# A nanobody against a FeoA domain, edit by edit

The starting design was a 117-residue nanobody, modelled against a FeoA domain-containing protein from Proteinivoraceae. It sat with CDR2 and the adjoining framework alongside a target strand, while all three CDR loops touched a neighboring helix.

Target sequence: MFLSDCKRGDKVEIVDITDNWGRTVVIPFGIVKGSKVICQAVIPNGPVVIKKGQGTIALGYPLASKILVKRRWG

Starting nanobody: EVQLVESGGGLVQPGGSLRLSCAASGGTFSIYTMGWFRQAPGKEREFVAAINWFYEIIAYADSVKGRFTISADNSKNTAYLQMNSLKPEDTAVYYCAKLYPSGLNDWGQGTLVTVSS

Predicted starting complex, target first:
Amino acid sequence: MFLSDCKRGDKVEIVDITDNWGRTVVIPFGIVKGSKVICQAVIPNGPVVIKKGQGTIALGYPLASKILVKRRWG
Amino acid sequence: EVQLVESGGGLVQPGGSLRLSCAASGGTFSIYTMGWFRQAPGKEREFVAAINWFYEIIAYADSVKGRFTISADNSKNTAYLQMNSLKPEDTAVYYCAKLYPSGLNDWGQGTLVTVSS
């Protein structure tokens, strides 16, 4: 599923970032393959807010719709 | 040669507000990732906030979320950090940075923020 498809409270792991330039741009934010995050807020066709470590990141829909994730249980 | 120039630091009482500015030169400002970091005496430099306009990315450290707001004005090639509800623990030199995937960032000279009674 894509990050834009997650629901509030979902624990997910980044599988791939399918936008080539976006993949490099998000590295300074600590968003890479294998990153584990929690979806805090999702607006349909809008931004996705995630929690990662000691920080919170809001991602616009164009990028969030191209970030492939898998759900984590636990 | 000046690529990143911070301004807006100063002395403020607890609970007060300050707005920091970082004027950037060169390139298309909106495609760059701009960030704010801070370093208190005796501590390591820590992340505060970052923004990328092109991908609509905004990030905050938990210690400042809800109190600080990062923004940008593309017509002026300037990033801002609005700091509200300031606490003594926010006292630090604040650095603007242009963030690269390599981690070899460009840094401003820093602006001192002191929060004290």
């Amino acid at each position: 599923m894509f990050l834009s498809d997650c629901k509030r409270g979902d624990k997910v792991e980044i599988v791939d970032i399918t936008d080539n330039w976006g993949r490099t741009v998000v590295i300074p934010f600590g968003i890479v393959k294998g990153s584990k995050v929690i979806c805090q807020a999702v607006i349909p066709n809008g931004p996705v807010v995630i929690k990662k470590g000691q920080g919170t990141i809001a991602l616009g829909y164009p990028l969030a719709s191209k970030i492939l994730v898998k759900r984590r249980w636990g | 040669e000046v690529q990143l120039v911070e301004s807006g630091g100063g002395l403020v009482q607890p609970g007060g507000s300050l707005r920091l500015s970082c004027a950037a030169s060169g390139g298309t400002f909106s495609i760059y990732t701009m960030g704010w970091f801070r370093q208190a005496p005796g501590k390591e430099r820590e992340f505060v906030a970052a923004i990328n306009w092109f991908y609509e990315i905004i990030a905050y450290a938990d210690s400042v979320k809800g109190r600080f707001t990062i923004s940008a004005d593309n017509s002026k090639n300037t990033a801002y950090l609005q700091m509200n509800s300031l606490k003594p623990e926010d006292t630090a030199v604040y650095y603007c940075a242009k963030l690269y995937p390599s981690g070899l960032n460009d840094w401003g000279q820093g602006t001192l923020v002191t929060v004290s009674s």

Numbering is sequential along each chain, not an antibody scheme. Binder Glu56, Ile58, Tyr60 and Asp62 made backbone hydrogen bonds with target Gly60, Ala58, Thr56 and Gln54, respectively. On the helix, target Phe29 was surrounded by binder Thr33, Ala50, Asn52, Ile57 and Ala59.

Nothing was measured in a lab; every structure and outcome here was computed. Each design was built from and compared with the current lead, initially this nanobody.

## Around the target helix

Applied to the current lead, Ile57 to His with Ile58 to Val was predicted to strongly disfavor binding. In CDR2, Ile57 had nestled against target Phe29, Leu59 and Leu63, while Ile58 bonded through its backbone. The variant could not be placed reliably. Polar histidine may suit that greasy patch poorly, though the edits were not separated.

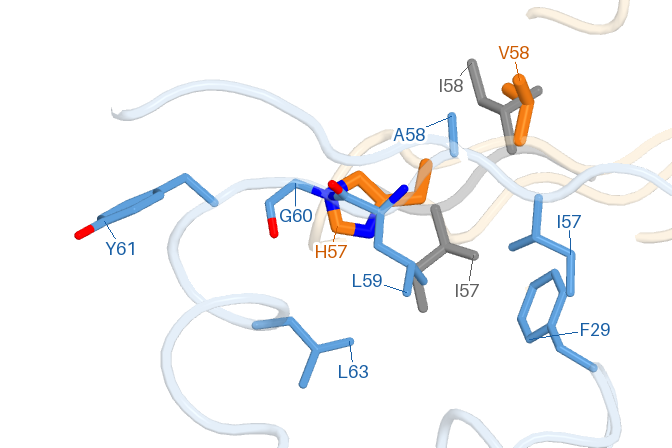
Binder Ile57 to His and Ile58 to Val, overlaid on the earlier pose, with old side chains gray, new ones orange, and target residues including Phe29, Ala58, Leu59 and Leu63 blue. Each close-up shows one of several predicted models, with close polar atoms joined by dashes; a bond that most other predictions lack is treated as absent in the text.

Following Thr33 to Ile in CDR1, the nanobody was predicted to bind much more weakly. Threonine had touched target Phe29, and no dependable pose emerged with isoleucine. A larger side chain without the hydroxyl may fit poorly beside that ring.

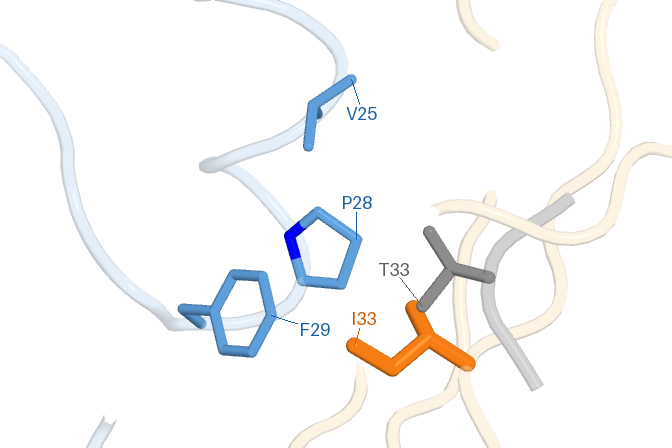
Binder Thr33 to Ile beside target Val25, Pro28 and Phe29.

The expected effect of Tyr55 to Ile on affinity was severely detrimental. This CDR2 tyrosine had hydrogen-bonded to target Asp19 and the Gly22 backbone while resting against Trp21, Val25 and Leu63. The new pose was uncertain, but isoleucine offers neither a broad ring nor a hydroxyl, which plausibly explains the loss.

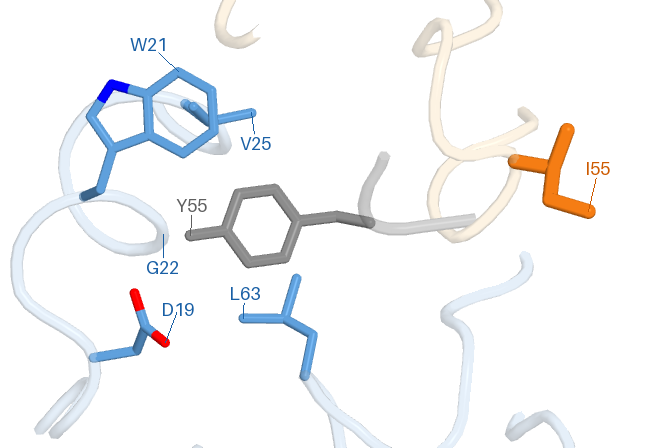
Binder Tyr55 to Ile, overlaid on the earlier pose, with target Asp19, Trp21, Gly22, Val25 and Leu63.

Together, Asn52 to Gly and Phe54 to Asn were computed to weigh heavily against binding. Asn52 had leaned on target Phe29, whereas Phe54 only grazed target Trp21. No convincing complex resulted. Lost packing or a floppier CDR2 could be responsible.

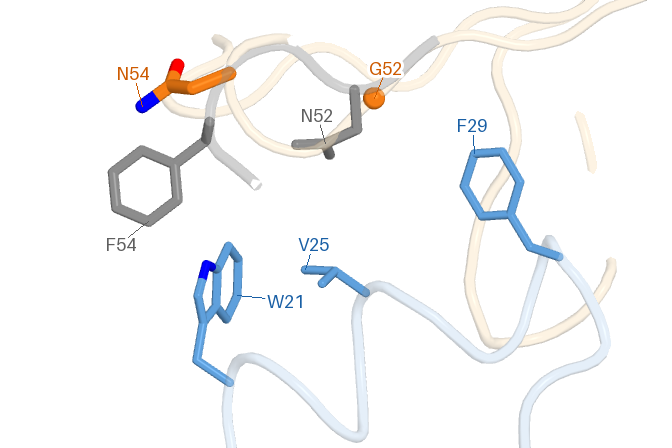
Binder Asn52 to Gly and Phe54 to Asn near target Trp21, Val25 and Phe29.

After Pro101 to Leu in CDR3, modelled binding was much weaker. Both residues touched target Thr24 and Ile27, so the contacts did not explain the drop. Proline's rigid ring may have helped hold the loop in shape.

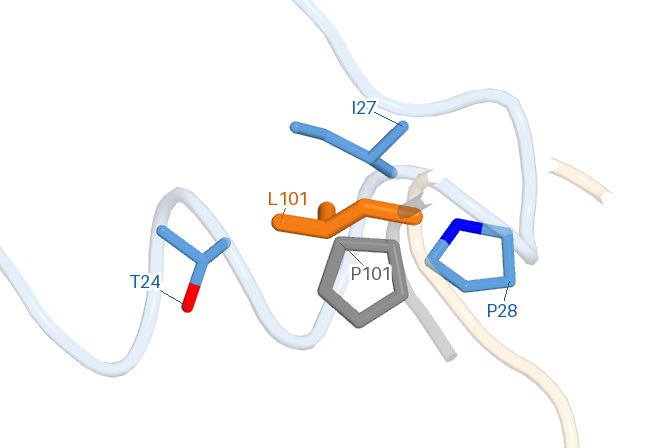
Binder Pro101 to Leu beside target Thr24, Ile27 and Pro28.

The predicted effect of Phe54 to Tyr on affinity was beneficial, and this design became the current lead. Phenylalanine had brushed target Trp21, and tyrosine made no consistent target contact, so no new interaction accounted for the gain. A hydroxyl may simply suit this edge of CDR2.

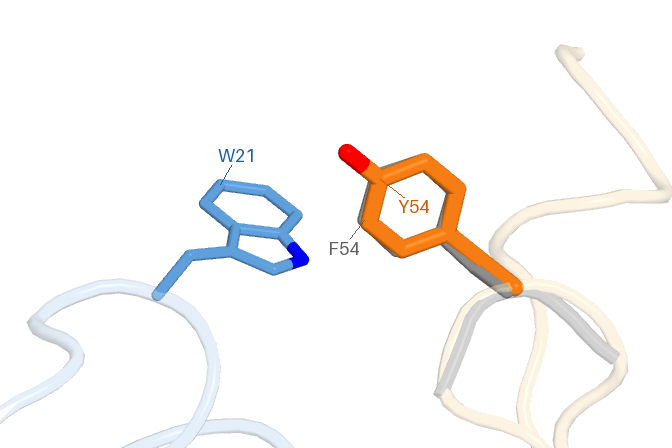
Binder Phe54 to Tyr near target Trp21.

## The hydrophobic patch and CDR1

Applied to the new lead, Ile57 to Thr with Ile58 to Val was predicted to sharply disfavor binding. Binder Ile57 had covered target Phe29, Leu59 and Leu63, and the variant lacked a trustworthy pose. Smaller, more polar threonine probably covers that surface less well, although the accompanying valine could also have contributed.

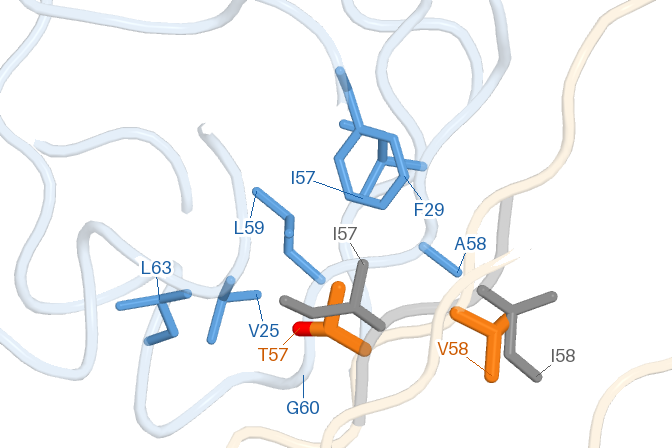
Binder Ile57 to Thr and Ile58 to Val with target Phe29, Ala58, Leu59 and Leu63.

Following Thr28 to Ser and Phe29 to Ser in its own CDR1, the nanobody was expected to bind more weakly. Neither position had a persistent target contact before or after. The cause may have been indirect, since an aromatic residue here often supports a nanobody's loop from within.

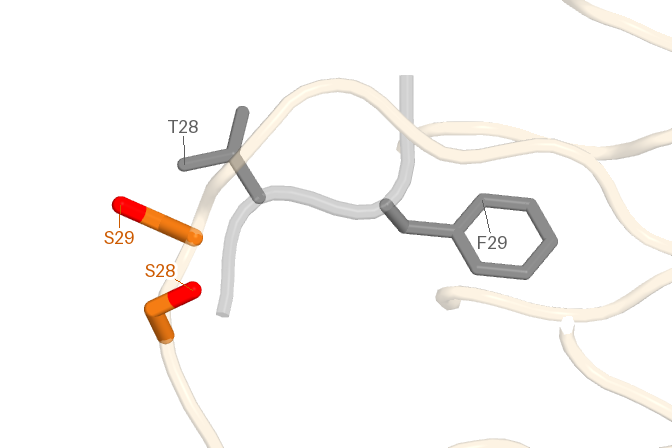
Binder Thr28 to Ser and Phe29 to Ser, with the old binder overlaid on the new pose and no target residue close enough to draw.

The computed effect of Thr33 to Ile, now on the lead carrying Tyr54, was strongly detrimental to affinity. This time isoleucine reached target Val25 and Pro28 as well as Phe29, and binder Tyr55 gained a backbone hydrogen bond with target Gly60. Those additions did not explain the decline, unless the wider reach reflected crowding.

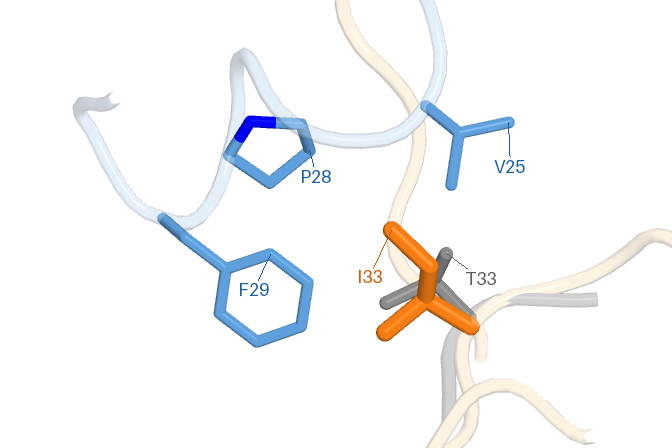
Binder Thr33 to Ile with target Val25, Pro28 and Phe29.

## The helix face and the strand edge

On the current lead, Tyr55 to Met was predicted to greatly disfavor binding. Tyrosine had fitted against target Asp19, Trp21, Gly22, Val25 and Leu63, while the methionine variant could not be positioned with confidence. A flexible hydrophobic chain apparently could not replace a ring with a hydrogen-bonding tip.

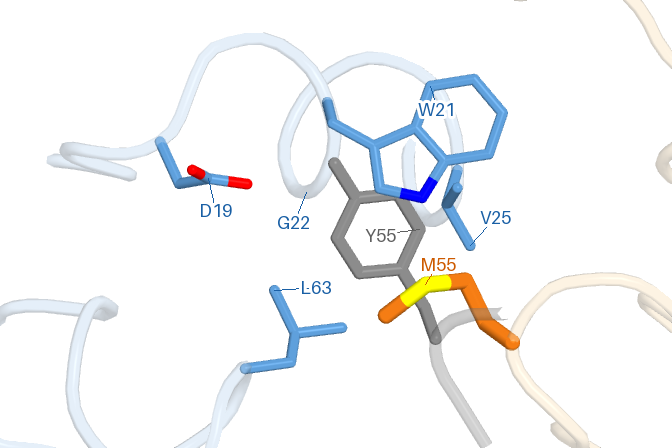
Binder Tyr55 to Met among target Asp19, Trp21, Gly22, Val25 and Leu63.

After Thr33 to Leu, predicted binding was far weaker. Like isoleucine, leucine extended beyond target Phe29 to Val25 and Pro28. Binder Phe47 also met target Phe29, and the backbone bond from binder Tyr55 to target Gly60 appeared again. Both replacements suggested that a compact, polar residue suited this position better than extra hydrophobic surface.

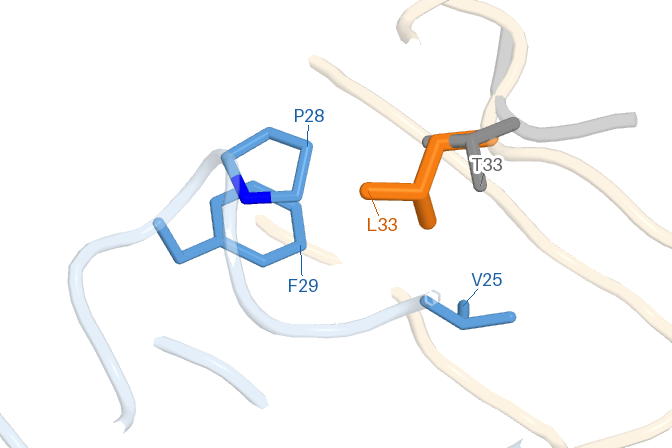
Binder Thr33 to Leu against target Val25, Pro28 and Phe29.

For Glu56 to Asp with Ala59 to Tyr, the expected effect on affinity was very detrimental. Aspartate kept the backbone bond to target Gly60. Tyrosine retained alanine's contacts with target Phe29 and Ile57 and spread onto Gly55 and Thr56. Its bulk may have strained the pairing between CDR2 and the strand, but the shorter acid could share the blame.

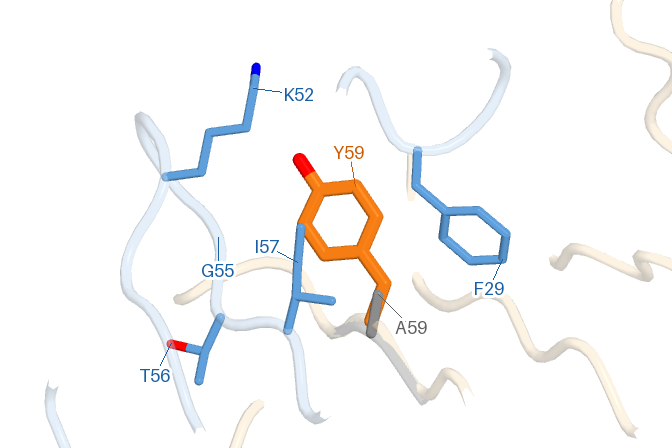
Binder Ala59 to Tyr beside target Phe29, Gly55, Thr56 and Ile57.

Made together, Ile31 to Trp and Tyr55 to Asn were computed to strongly disfavor binding. CDR1's Ile31 had rested on target Trp21, which Tyr55 also touched while bonding to target Asp19. No reliable pose remained. Asparagine may be too short to stand in for tyrosine, and tryptophan may have crowded the helix.

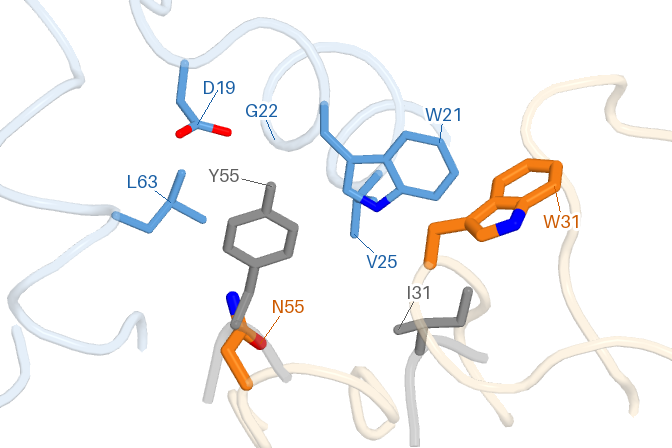
Binder Ile31 to Trp and Tyr55 to Asn, overlaid on the earlier pose, near target Asp19, Trp21, Gly22 and Val25.

Following Thr33 to Pro and Asn52 to Pro, the nanobody was predicted to bind far more weakly. In the current lead, these residues touched target Phe29 and Val25, respectively; the variant's placement was unresolved. Proline restricts the backbone and removes its amide hydrogen, so either edit might have distorted its loop.

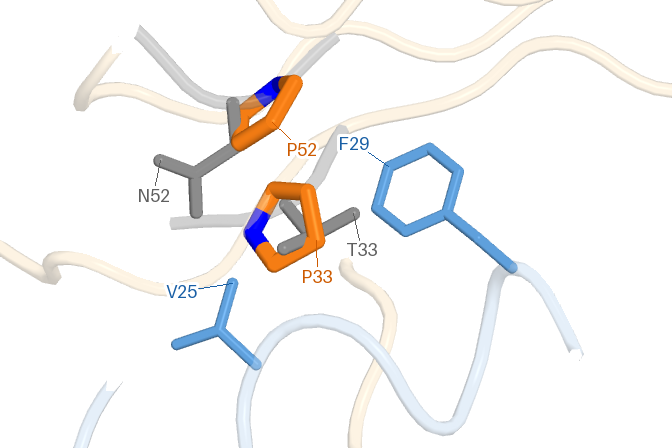
Binder Thr33 to Pro and Asn52 to Pro, overlaid on the earlier pose, with target Val25 and Phe29.

## From target Leu63 to Trp21

The modelled effect of Ile57 to Val on affinity was detrimental. Valine still touched target Phe29 and Leu59 but no longer reached Leu63. This single edit preserved hydrophobicity and branching, suggesting that isoleucine's extra carbon mattered for spanning the patch.

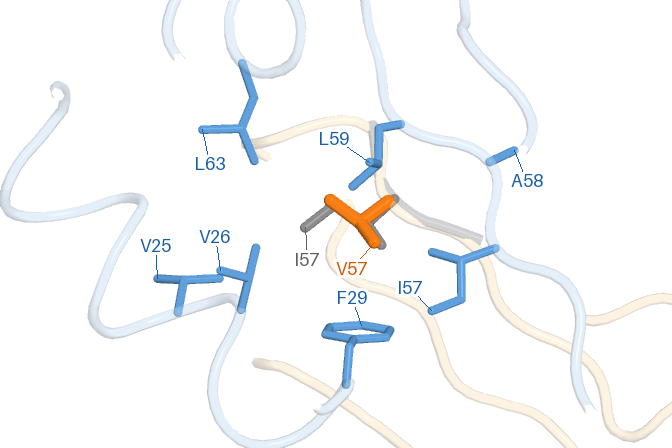
Binder Ile57 to Val with target Phe29, Leu59 and Leu63.

Applied to the current lead, Tyr55 to Ser with Ala59 to Thr was predicted to heavily disfavor binding. Tyr55 had bonded to target Asp19 and Gly22, and Ala59 had sat against target Phe29 and Ile57. With no credible new pose, the cause was uncertain: serine keeps a hydroxyl without tyrosine's reach, while threonine adds bulk beside the strand.

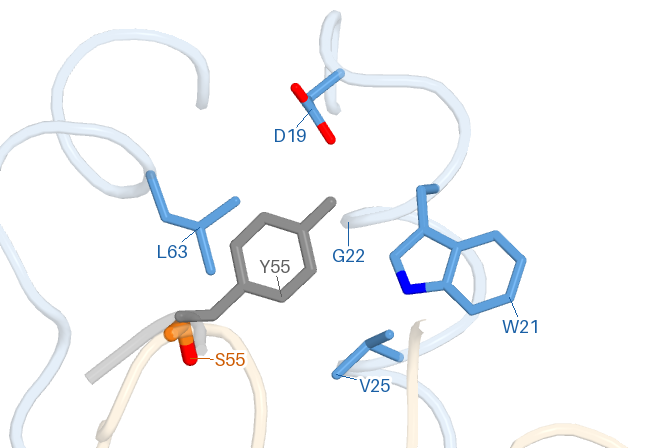
Binder Tyr55 to Ser, overlaid on the earlier pose, near target Asp19, Trp21, Gly22, Val25 and Leu63.

After Ile31 to Thr and Asn52 to Gln, the nanobody was predicted to bind more strongly, and it became the current lead. Threonine kept the contact with target Trp21, while glutamine touched target Phe29 in addition to Val25. Binder Tyr54 now settled against target Trp21, and binder Tyr55 gained the backbone bond to target Gly60. Glutamine's length may have improved the fit along the helix, but neither edit was tested alone.

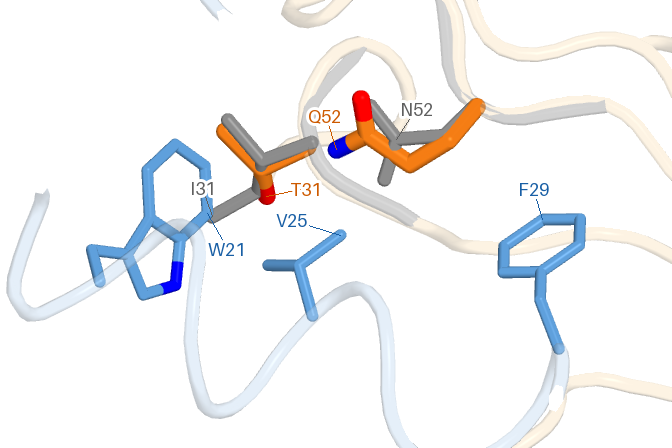
Binder Ile31 to Thr and Asn52 to Gln beside target Trp21, Val25 and Phe29.

The expected effect of Tyr54 to Trp with Leu99 to Ala on affinity was severely detrimental. The nanobody adopted a different pose. Trp54 lost tyrosine's steady contact with target Trp21, and CDR3's residue 99 moved from target Pro28 to Trp21. A larger ring, the loss of leucine's packing, or both may have prompted the shift.

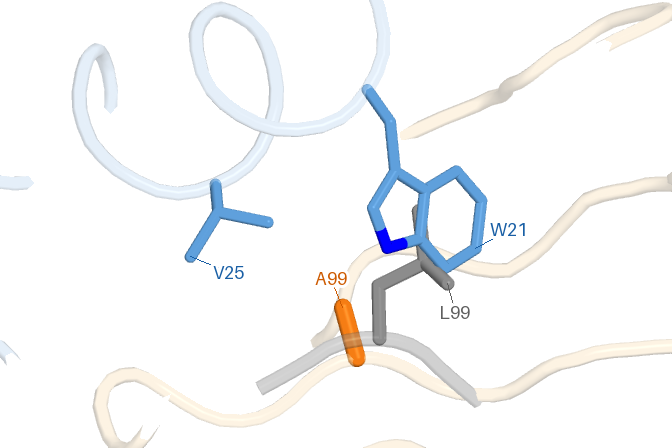
Binder Leu99 to Ala, with the old binder overlaid on the new pose, near target Trp21 and Val25.

## The whole interface

The best design carried Phe54 to Tyr, Ile31 to Thr and Asn52 to Gln. Its predicted binding was far better than the starting nanobody's, and its interface was modelled with confidence.

Final nanobody: EVQLVESGGGLVQPGGSLRLSCAASGGTFSTYTMGWFRQAPGKEREFVAAIQWYYEIIAYADSVKGRFTISADNSKNTAYLQMNSLKPEDTAVYYCAKLYPSGLNDWGQGTLVTVSS

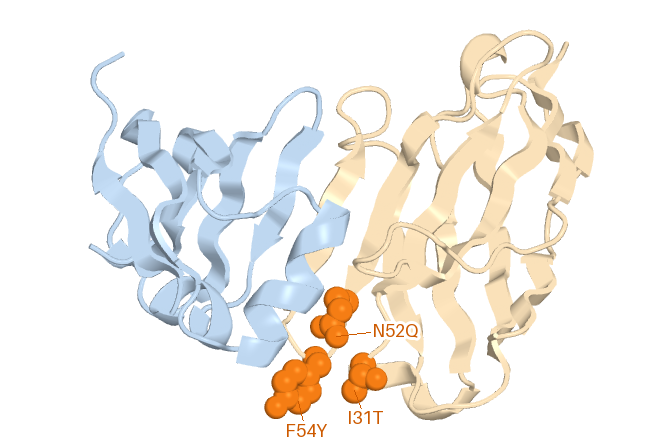
The final complex, with the target pale blue, the binder pale orange, and side chains that differ from the start as orange spheres.

The predictions favored a binder that paired its backbone with the target strand and fitted closely around the helix. That pairing ran from binder Tyr55 to Asp62, with Asp62 also forming a salt bridge to target Lys51. Position 55 appeared to need tyrosine's ring and hydroxyl beside target Asp19 and Gly22, and position 57 a hydrophobic side chain long enough to span target Phe29, Leu59 and Leu63. Compact Thr33, Ala50 and Ala59 bordered target Phe29, while CDR3's Leu99 and Pro101 covered target Thr24, Ile27 and Pro28.

The favored edits were modest: tyrosine at binder position 54, and threonine at 31 together with glutamine at 52. The predictions argued against replacing Tyr55, shortening Ile57, putting larger hydrophobic residues at 33, or exchanging Pro101 for leucine. Paired edits also cautioned, less directly, against polar residues at 57, bulk at 59, glycine or proline at 52, and trimming the binder's Phe29 or Leu99. Extra contacts alone were a poor guide to predicted binding on this target.